# Nanobody variants against YhbY

The target was the ribosome assembly RNA-binding protein YhbY from Gammaproteobacteria.

Target sequence: MSKYTNKQIRHLRSLAHERKPVVIIGDKGLTQGVVDEIKNALEIHELIKVKIRTEEREDRNEMINLITQRTGSTQVQLVGHIVTLFKRSKEAKIPLPKS

Starting nanobody, numbered sequentially: QVQLVESGGGLVQAGGSLRLSCAASGLTFSGVVMAWFRRAPGKEREFVAAIRYSIGFIYYADSVKGRFTISRDHAKNTVSLQMNSLRPEDTAVYYCAAGYLNRYSNVPSGSSYNYWGQGTRVTVSA

Predicted complex (target, then binder):
């Protein structure tokens, strides 16, 4: 079951359009430090872009699955090597349209 | 043919350090998890550390966290285990293993791994 409606996802994608990646996963890969950085960015911004540097599509997909699992976030979009993630912070800074 | 060849074992005094290396050939590195296991005399084989090779995600057994570091070298197709602050309890034959595990697989379970090296002996004297 999807956590968000199609309307809510479209809204999040629209908000993300002009944003730049705030986390870049480098040569060392998905380290605990990178996971912690993503968690912090999600709490501050709720909606972030992460740039992923993998050569194979299967590795990129596995990395995204581990990221969402370990950070409790939702994949909103994937364009090339940039994944858009959303997680509502305690302050619920980004309003979502009603279902 | 998949081949995993361990090296770097030896005799060291407690408090010392050793670095193990595992050279891998004949396998596809995308999707592979490489791991170290060890077997002490009279004991069952136990998990030490693992790394999802291509993406760099790492697992450690609680008994070695903070003392051991697993790493990989893409240019050499190797996985290494840096063992610091060694204790007599670390005495074992250390085995390199490889398998194609998904996010639901039991990474510490030896049954998750299809390929095994011959092992390298580490002896830590008091």
């Amino acid at each position: 079951m999807s956590k968000y409606t199609n309307k809510q996802i479209r809204h999040l994608r629209s908000l993300a359009h002009e944003r730049k990646p705030v986390v870049i996963i480098g040569d060392k890969g998905l380290t605990q430090g990178v996971v912690d950085e993503i968690k912090n960015a999600l709490e501050i911004h709720e909606l972030i872009k992460v740039k992923i540097r993998t050569e194979e599509r299967e590795d990129r997909n596995e990395m995204i699955n581990l990221i969402t699992q370990r950070t409790g976030s939702t994949q909103v979009q994937l364009v090339g090597h940039i994944v858009t993630l959303f997680k509502r912070s305690k302050e619920a800074k980004i309003p979502l349209p009603k279902s | 043919q998949v081949q995993l060849v361990e090296s770097g074992g030896g005799l060291v005094q407690a408090g010392g350090s050793l670095r193990l290396s595992c050279a891998a050939s004949g396998l596809t590195f995308s999707g592979v998890v490489m791991a170290w296991f060890r077997r002490a005399p009279g004991k069952e084989r136990e998990f030490v550390a693992a790394i999802r090779y291509s993406i760099g995600f790492i697992y450690y057994a609680d008994s070695v966290k903070g003392r051991f570091t697993i790493s990989r070298d893409h240019a050499k197709n190797t996985v290494s285990l840096q063992m610091n602050s060694l204790r007599p309890e670390d005495t074992a034959v250390y085995y390199c293993a490889a398998g194609y595990l998904n996010r639901y697989s039991n990474v510490p379970s030896g049954s998750s791994y299809n390929y095994w090296g011959q092992g390298t002996r580490v002896t830590v004297s008091a």

All structures and binding effects described here were inferred by computation, not measured.

## Variant 1

R to V at position 103, in CDR3, was predicted to boost binding. The arginine had rested against target N65, whereas valine found no steady partner. However, binder Y104 gained contact with target N65 and L66, and binder F57 with target Q32. Binder S54 lost its hold on target D59, and framework R72 its hydrogen bond to the target K28 backbone. The smaller side chain may have let its neighbours settle closer. This variant became the template.

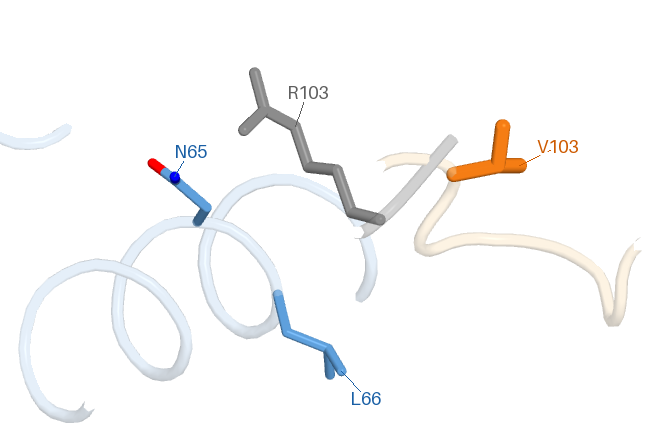
R to V at position 103 beside target N65 and L66, with the old side chain gray, the new one orange and target residues blue. These views use one predicted model apiece and draw its polar contacts as dashes; the text goes by what most predictions agree on, which may be fewer bonds.

## Variant 2

Together, I to M at position 55 and F to L at position 57 were predicted to weaken binding sharply. In the template's CDR2, I55 lay against target D59, E62 and M63 and shared a backbone hydrogen bond with target L30. Binder F57 covered target L30, Q32, L66 and R70. The variant could not be placed reliably and was dropped, suggesting that hydrophobic character alone was not enough.

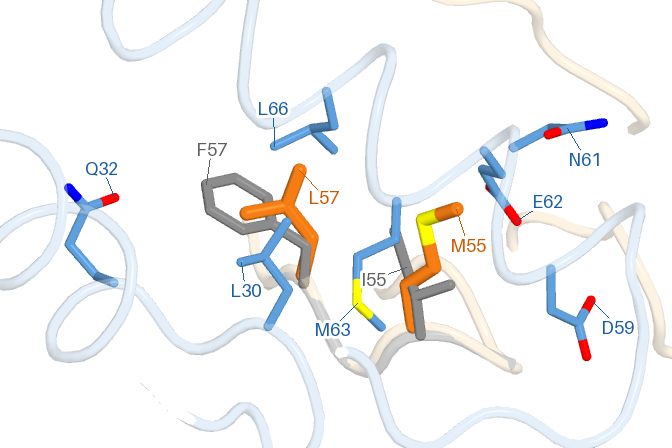
I to M at position 55 and F to L at position 57, overlaid on the template's pose near target L30, M63 and L66.

## Variant 3

I to N at position 55 was predicted to diminish binding greatly. No dependable binding geometry emerged, and isoleucine stayed. Asparagine is similar in size but polar, so it probably suited target M63 and the carbon portions of target D59 and E62 poorly.

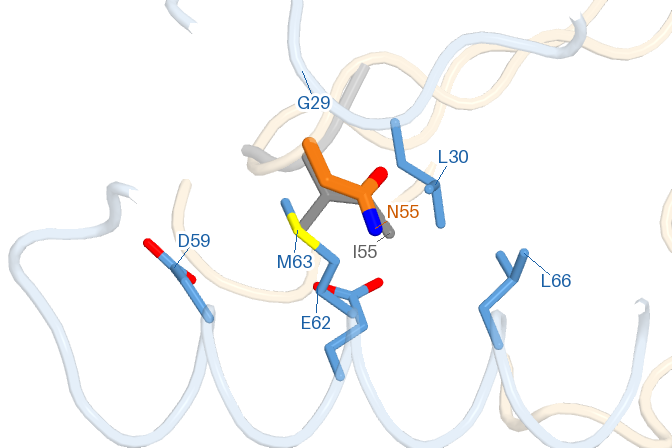
I to N at position 55, overlaid on the template's pose among target L30, D59, E62 and M63.

## Variant 4

Combining R to H at position 52 with S to Y at position 105 was predicted to weaken binding severely. Binder R52, in CDR2, had formed a salt bridge with target E62, while S105, in CDR3, only grazed target Q69 and R70. Placement became uncertain, and neither edit was kept. Short, mostly neutral histidine probably could not sustain the bridge, though the tyrosine may also have contributed.

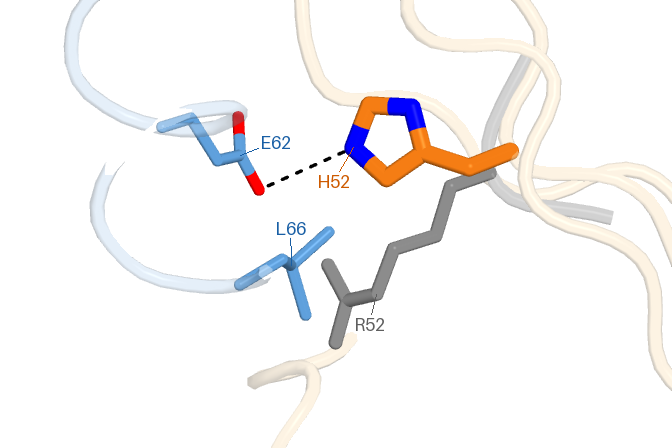
R to H at position 52 near target E62 and L66.

## Variant 5

Y to I at position 59 was predicted to diminish binding. This CDR2 tyrosine had brushed target L66 and R70. Isoleucine reached only the latter, and binder F57 lost contact with target Q32. The tyrosine, which was retained, may have helped position that nearby ring.

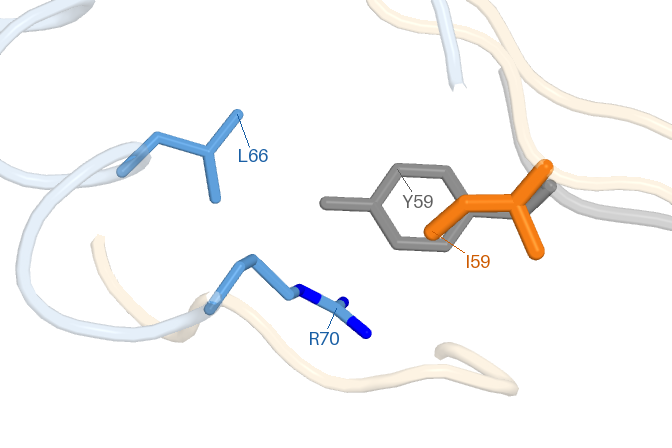
Y to I at position 59 beside target L66 and R70.

## Variant 6

With S to G at position 105, predicted binding was essentially unchanged. Serine's light contact with target Q69 and R70 gave way to hydrogen bonding from the glycine backbone. Added loop flexibility may have offset that gain, and the template kept serine.

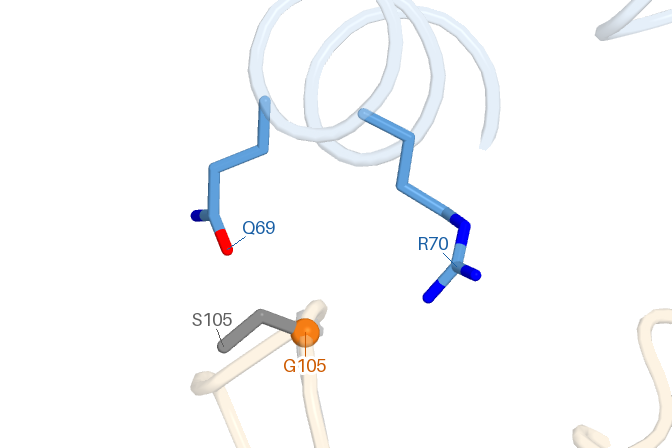
S to G at position 105 with target Q69 and R70.

## Variant 7

G to K at position 56, in CDR2, was predicted to weaken binding. Glycine had only skimmed target L30, whereas lysine lay along target K28 and G29 and hydrogen-bonded to the target D27 backbone. Meanwhile, binder F57 lost target Q32, and binder Y104 lost target N65 and L66. The new loop contacts apparently did not repay the lost helix packing, and the edit was discarded.

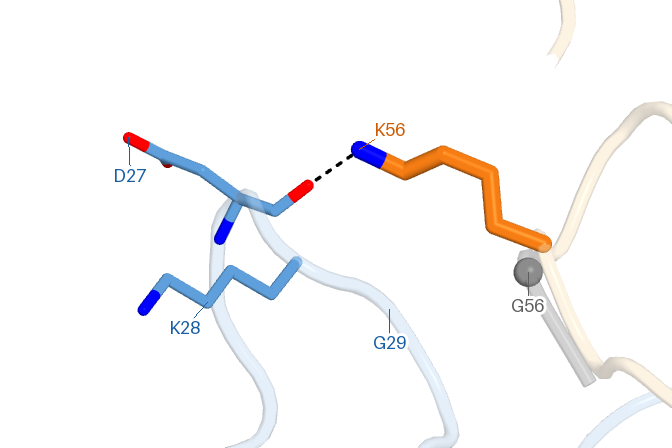
G to K at position 56 by target D27, K28 and G29.

## Variant 8

R to P at position 52 was predicted to diminish binding drastically. The complex could not be modelled with confidence, and the template stood. Proline offers no charge to pair with target E62, and its rigid backbone may also have distorted CDR2.

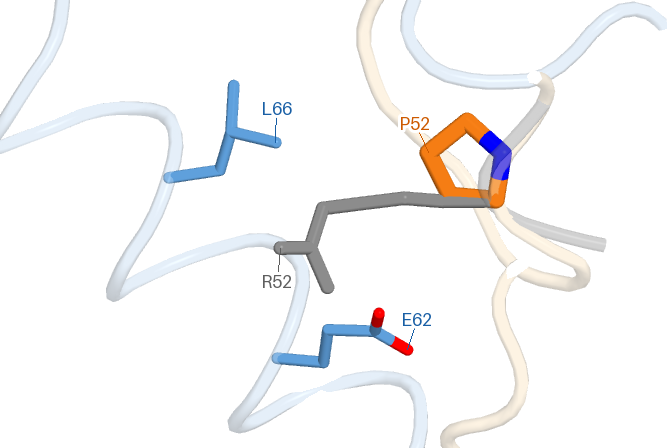
R to P at position 52, overlaid on the template's pose near target E62 and L66.

## Variant 9

G to E at position 56 was predicted to weaken binding greatly. Where glycine had sat lightly against target L30, glutamate gave no trustworthy arrangement and was set aside. Since both charges had fared badly here, the turn probably depended on glycine's small size or backbone freedom. Repulsion from target D27 may have added to the cost.

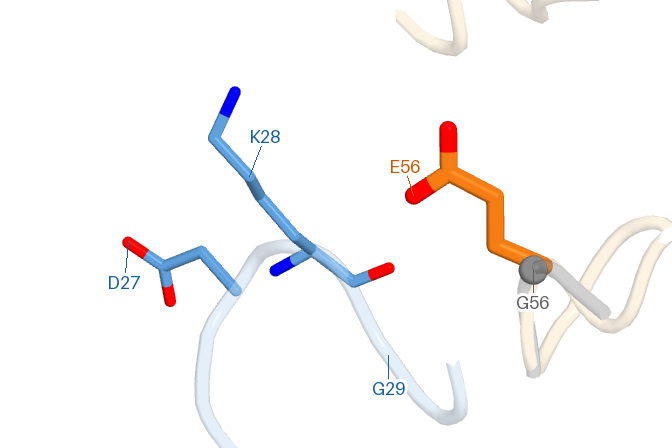
G to E at position 56 near target D27, K28 and G29.

## Variant 10

Y to L at position 104 was predicted to strengthen binding. The CDR3 tyrosine had pressed against target N65, L66 and Q69, with its backbone hydrogen-bonded to the last. Leucine merely grazed target Q69, but binder V103 took over target N65 and L66, and binder S54 regained packing against target D59. Removing the ring plausibly made room for the valine. The template now carried V103 and L104.

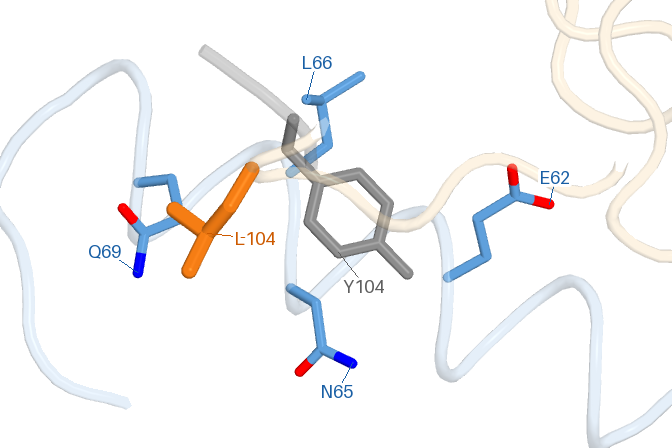
Y to L at position 104 with target E62, N65, L66 and Q69.

## Variant 11

G to T at position 31, paired with R to K at position 52, was predicted to diminish binding sharply. Binder G31, in CDR1, had made only faint contact with target D59 and E62. The variant had no reliable placement and was dropped. Lysine kept the charge but may have lacked arginine's reach and hydrogen-bonding geometry toward target E62, although the threonine's effect could not be separated.

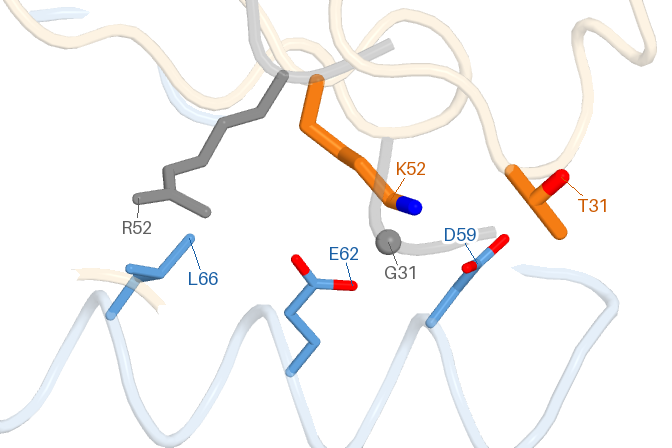
G to T at position 31 and R to K at position 52 near target D59, E62 and L66.

## Variant 12

R to M at position 52 was predicted to weaken binding severely. The binding mode became uncertain, and arginine stayed. Methionine is long and flexible but uncharged, which suggested that length could not substitute for the salt bridge to target E62.

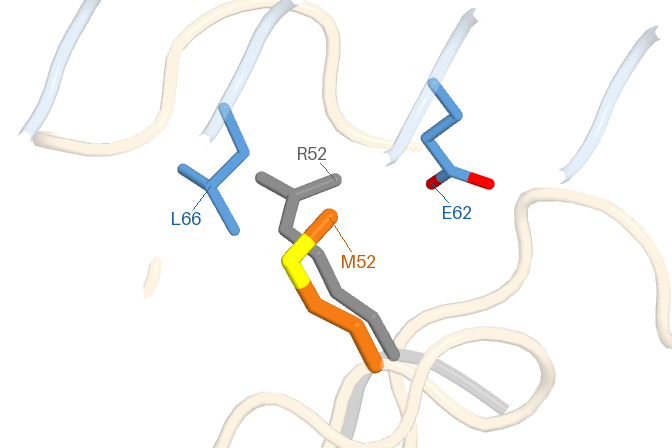
R to M at position 52 beside target E62 and L66.

## Variant 13

G to N at position 31 left predicted binding about level. The new residue's backbone hydrogen-bonded to target E62, which glycine had only brushed. Binder S30 switched its hydrogen bond from target D59 to E58, and binder S54 stopped packing against target D59. These shifts seemed to cancel, and the edit was not carried forward.

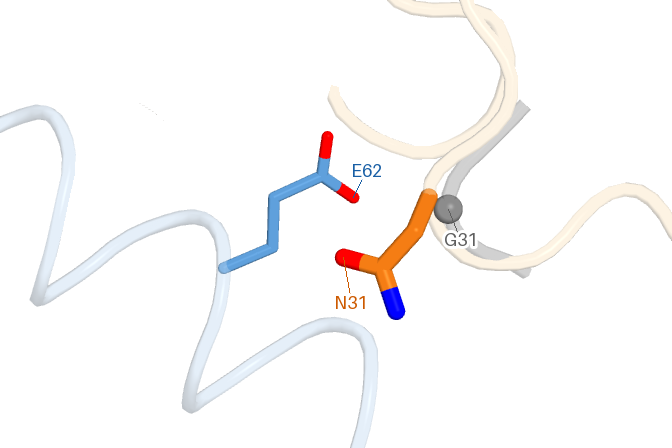
G to N at position 31 next to target E62.

## Variant 14

Jointly, I to H at position 55 and F to Q at position 57 were predicted to diminish binding greatly. Binder I55 had nestled against target D59, E62 and M63, and binder F57 against target L30, V35, L66 and R70. No convincing complex remained, so the template was unchanged. Polar side chains probably matched this largely hydrophobic patch poorly.

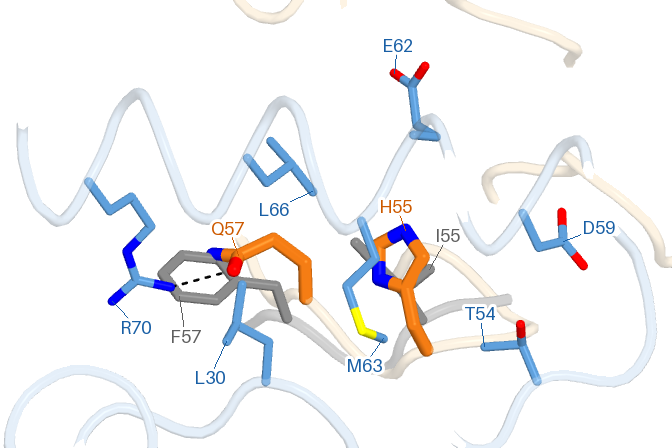
I to H at position 55 and F to Q at position 57 among target L30, E62, M63, L66 and R70.

## Variant 15

S to R at position 54, together with L to T at position 104, was predicted to boost binding. In CDR2, arginine replaced serine's hydrogen bond to target D59 with a salt bridge and kept the packing there. Threonine, like leucine, only skimmed target Q69. Binder S30 lost its hydrogen bond to target D59, and binder F57 its contact with target V35. The new charge pair offered a plausible explanation, but neither edit was tested alone. Both entered the template.

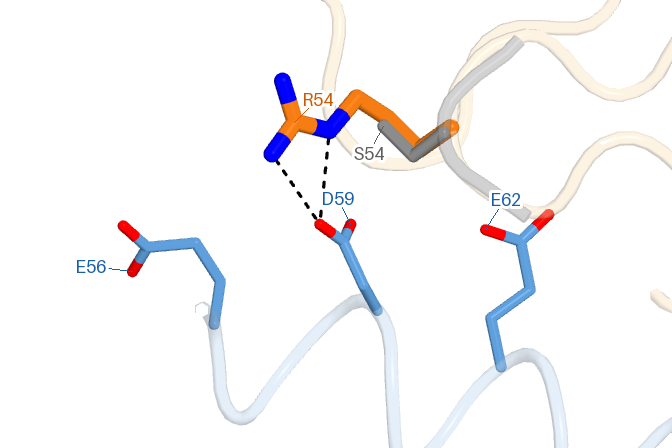
S to R at position 54 with target E56, D59 and E62.

## Variant 16

R to Y at position 52 was predicted to weaken binding drastically. Tyrosine leaned on target L66, and binder Y59 gained a hydrogen bond to target R70, but the salt bridge to target E62 was gone. The new contacts appeared to be a poor exchange, and the edit was rejected.

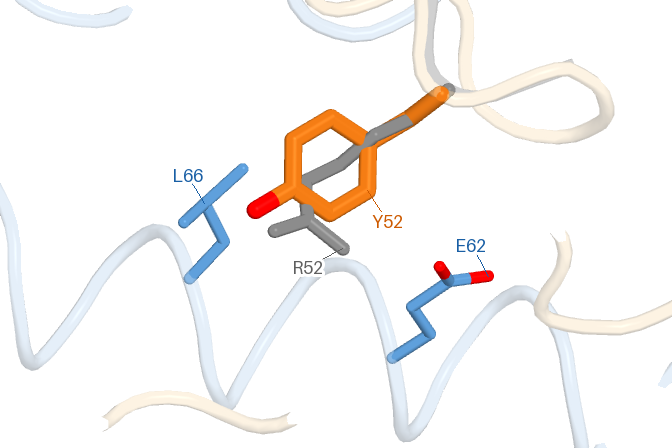
R to Y at position 52 beside target E62 and L66.

## Variant 17

The combination of G to R at position 31 and R to N at position 52 was predicted to diminish binding severely. Both template residues had met target E62, glycine faintly and arginine through its salt bridge. The variant could not be positioned reliably and was dropped. An arginine in CDR1 apparently did not stand in for the one removed from CDR2.

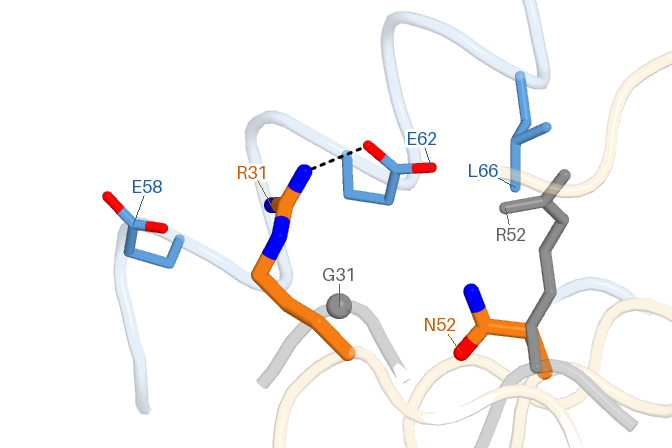
G to R at position 31 and R to N at position 52 near target E58, E62 and L66.

## Variant 18

On its own, F to L at position 57 was predicted to weaken binding sharply. The ring had spanned target L30, T31, Q32, L66 and R70, and without it the modelled complex was unreliable. Leucine probably lacked the broad, flat surface needed to cover this patch, and phenylalanine stayed.

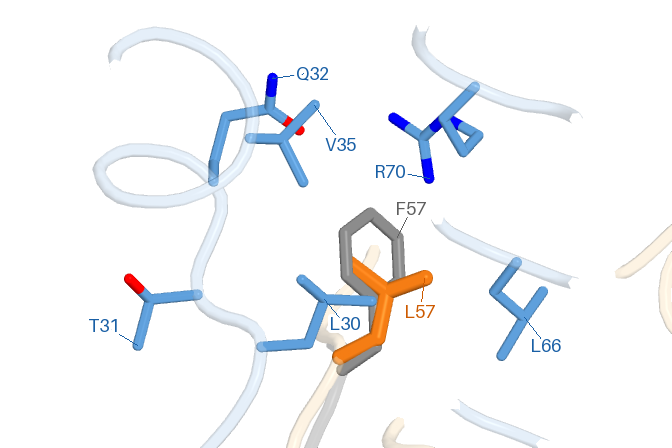
F to L at position 57 among target L30, T31, Q32, V35, L66 and R70.

## Final design

Variant 15 was the best overall, with a confidently modelled interface and far stronger predicted binding than the start. Its net edits were S to R at position 54, R to V at position 103 and Y to T at position 104.

Final sequence: QVQLVESGGGLVQAGGSLRLSCAASGLTFSGVVMAWFRRAPGKEREFVAAIRYRIGFIYYADSVKGRFTISRDHAKNTVSLQMNSLRPEDTAVYYCAAGYLNVTSNVPSGSSYNYWGQGTRVTVSA

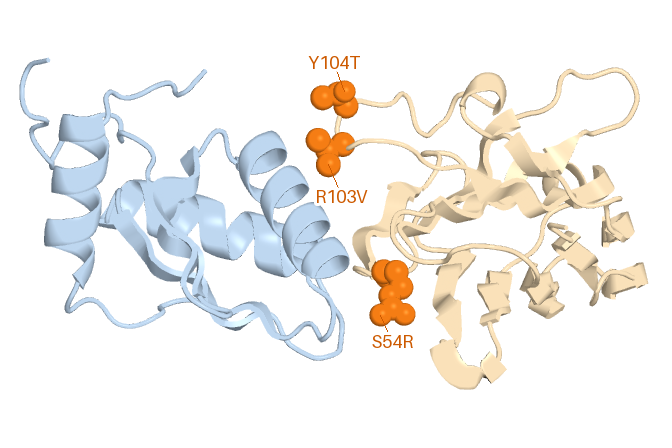
The final complex, with the target pale blue, the binder pale orange and side chains that differ from the start as orange spheres.

## What the predictions favored

The predictions favored a CDR2 that matched both the acidic and the hydrophobic parts of the site. Arginines at binder positions 52 and 54 paired with target E62 and D59, respectively, with firmer evidence for position 52. Branched, nonpolar I55 sat against target M63 and L66 while its backbone bonded to target L30. Aromatic F57 stretched from the target's L30 loop to the helix bearing L66 and R70. In CDR3, compact residues at positions 103 and 104 were preferred, with binder V103 resting on target N65, L66 and Q69.

The predictions argued against replacing binder R52, making position 55 polar, putting a charged side chain in place of G56, or trading the rings at positions 57 and 59 for aliphatic groups. Extra backbone hydrogen bonds at positions 31 and 105 brought no clear benefit, and new contacts elsewhere did not make up for losing the salt bridge to target E62.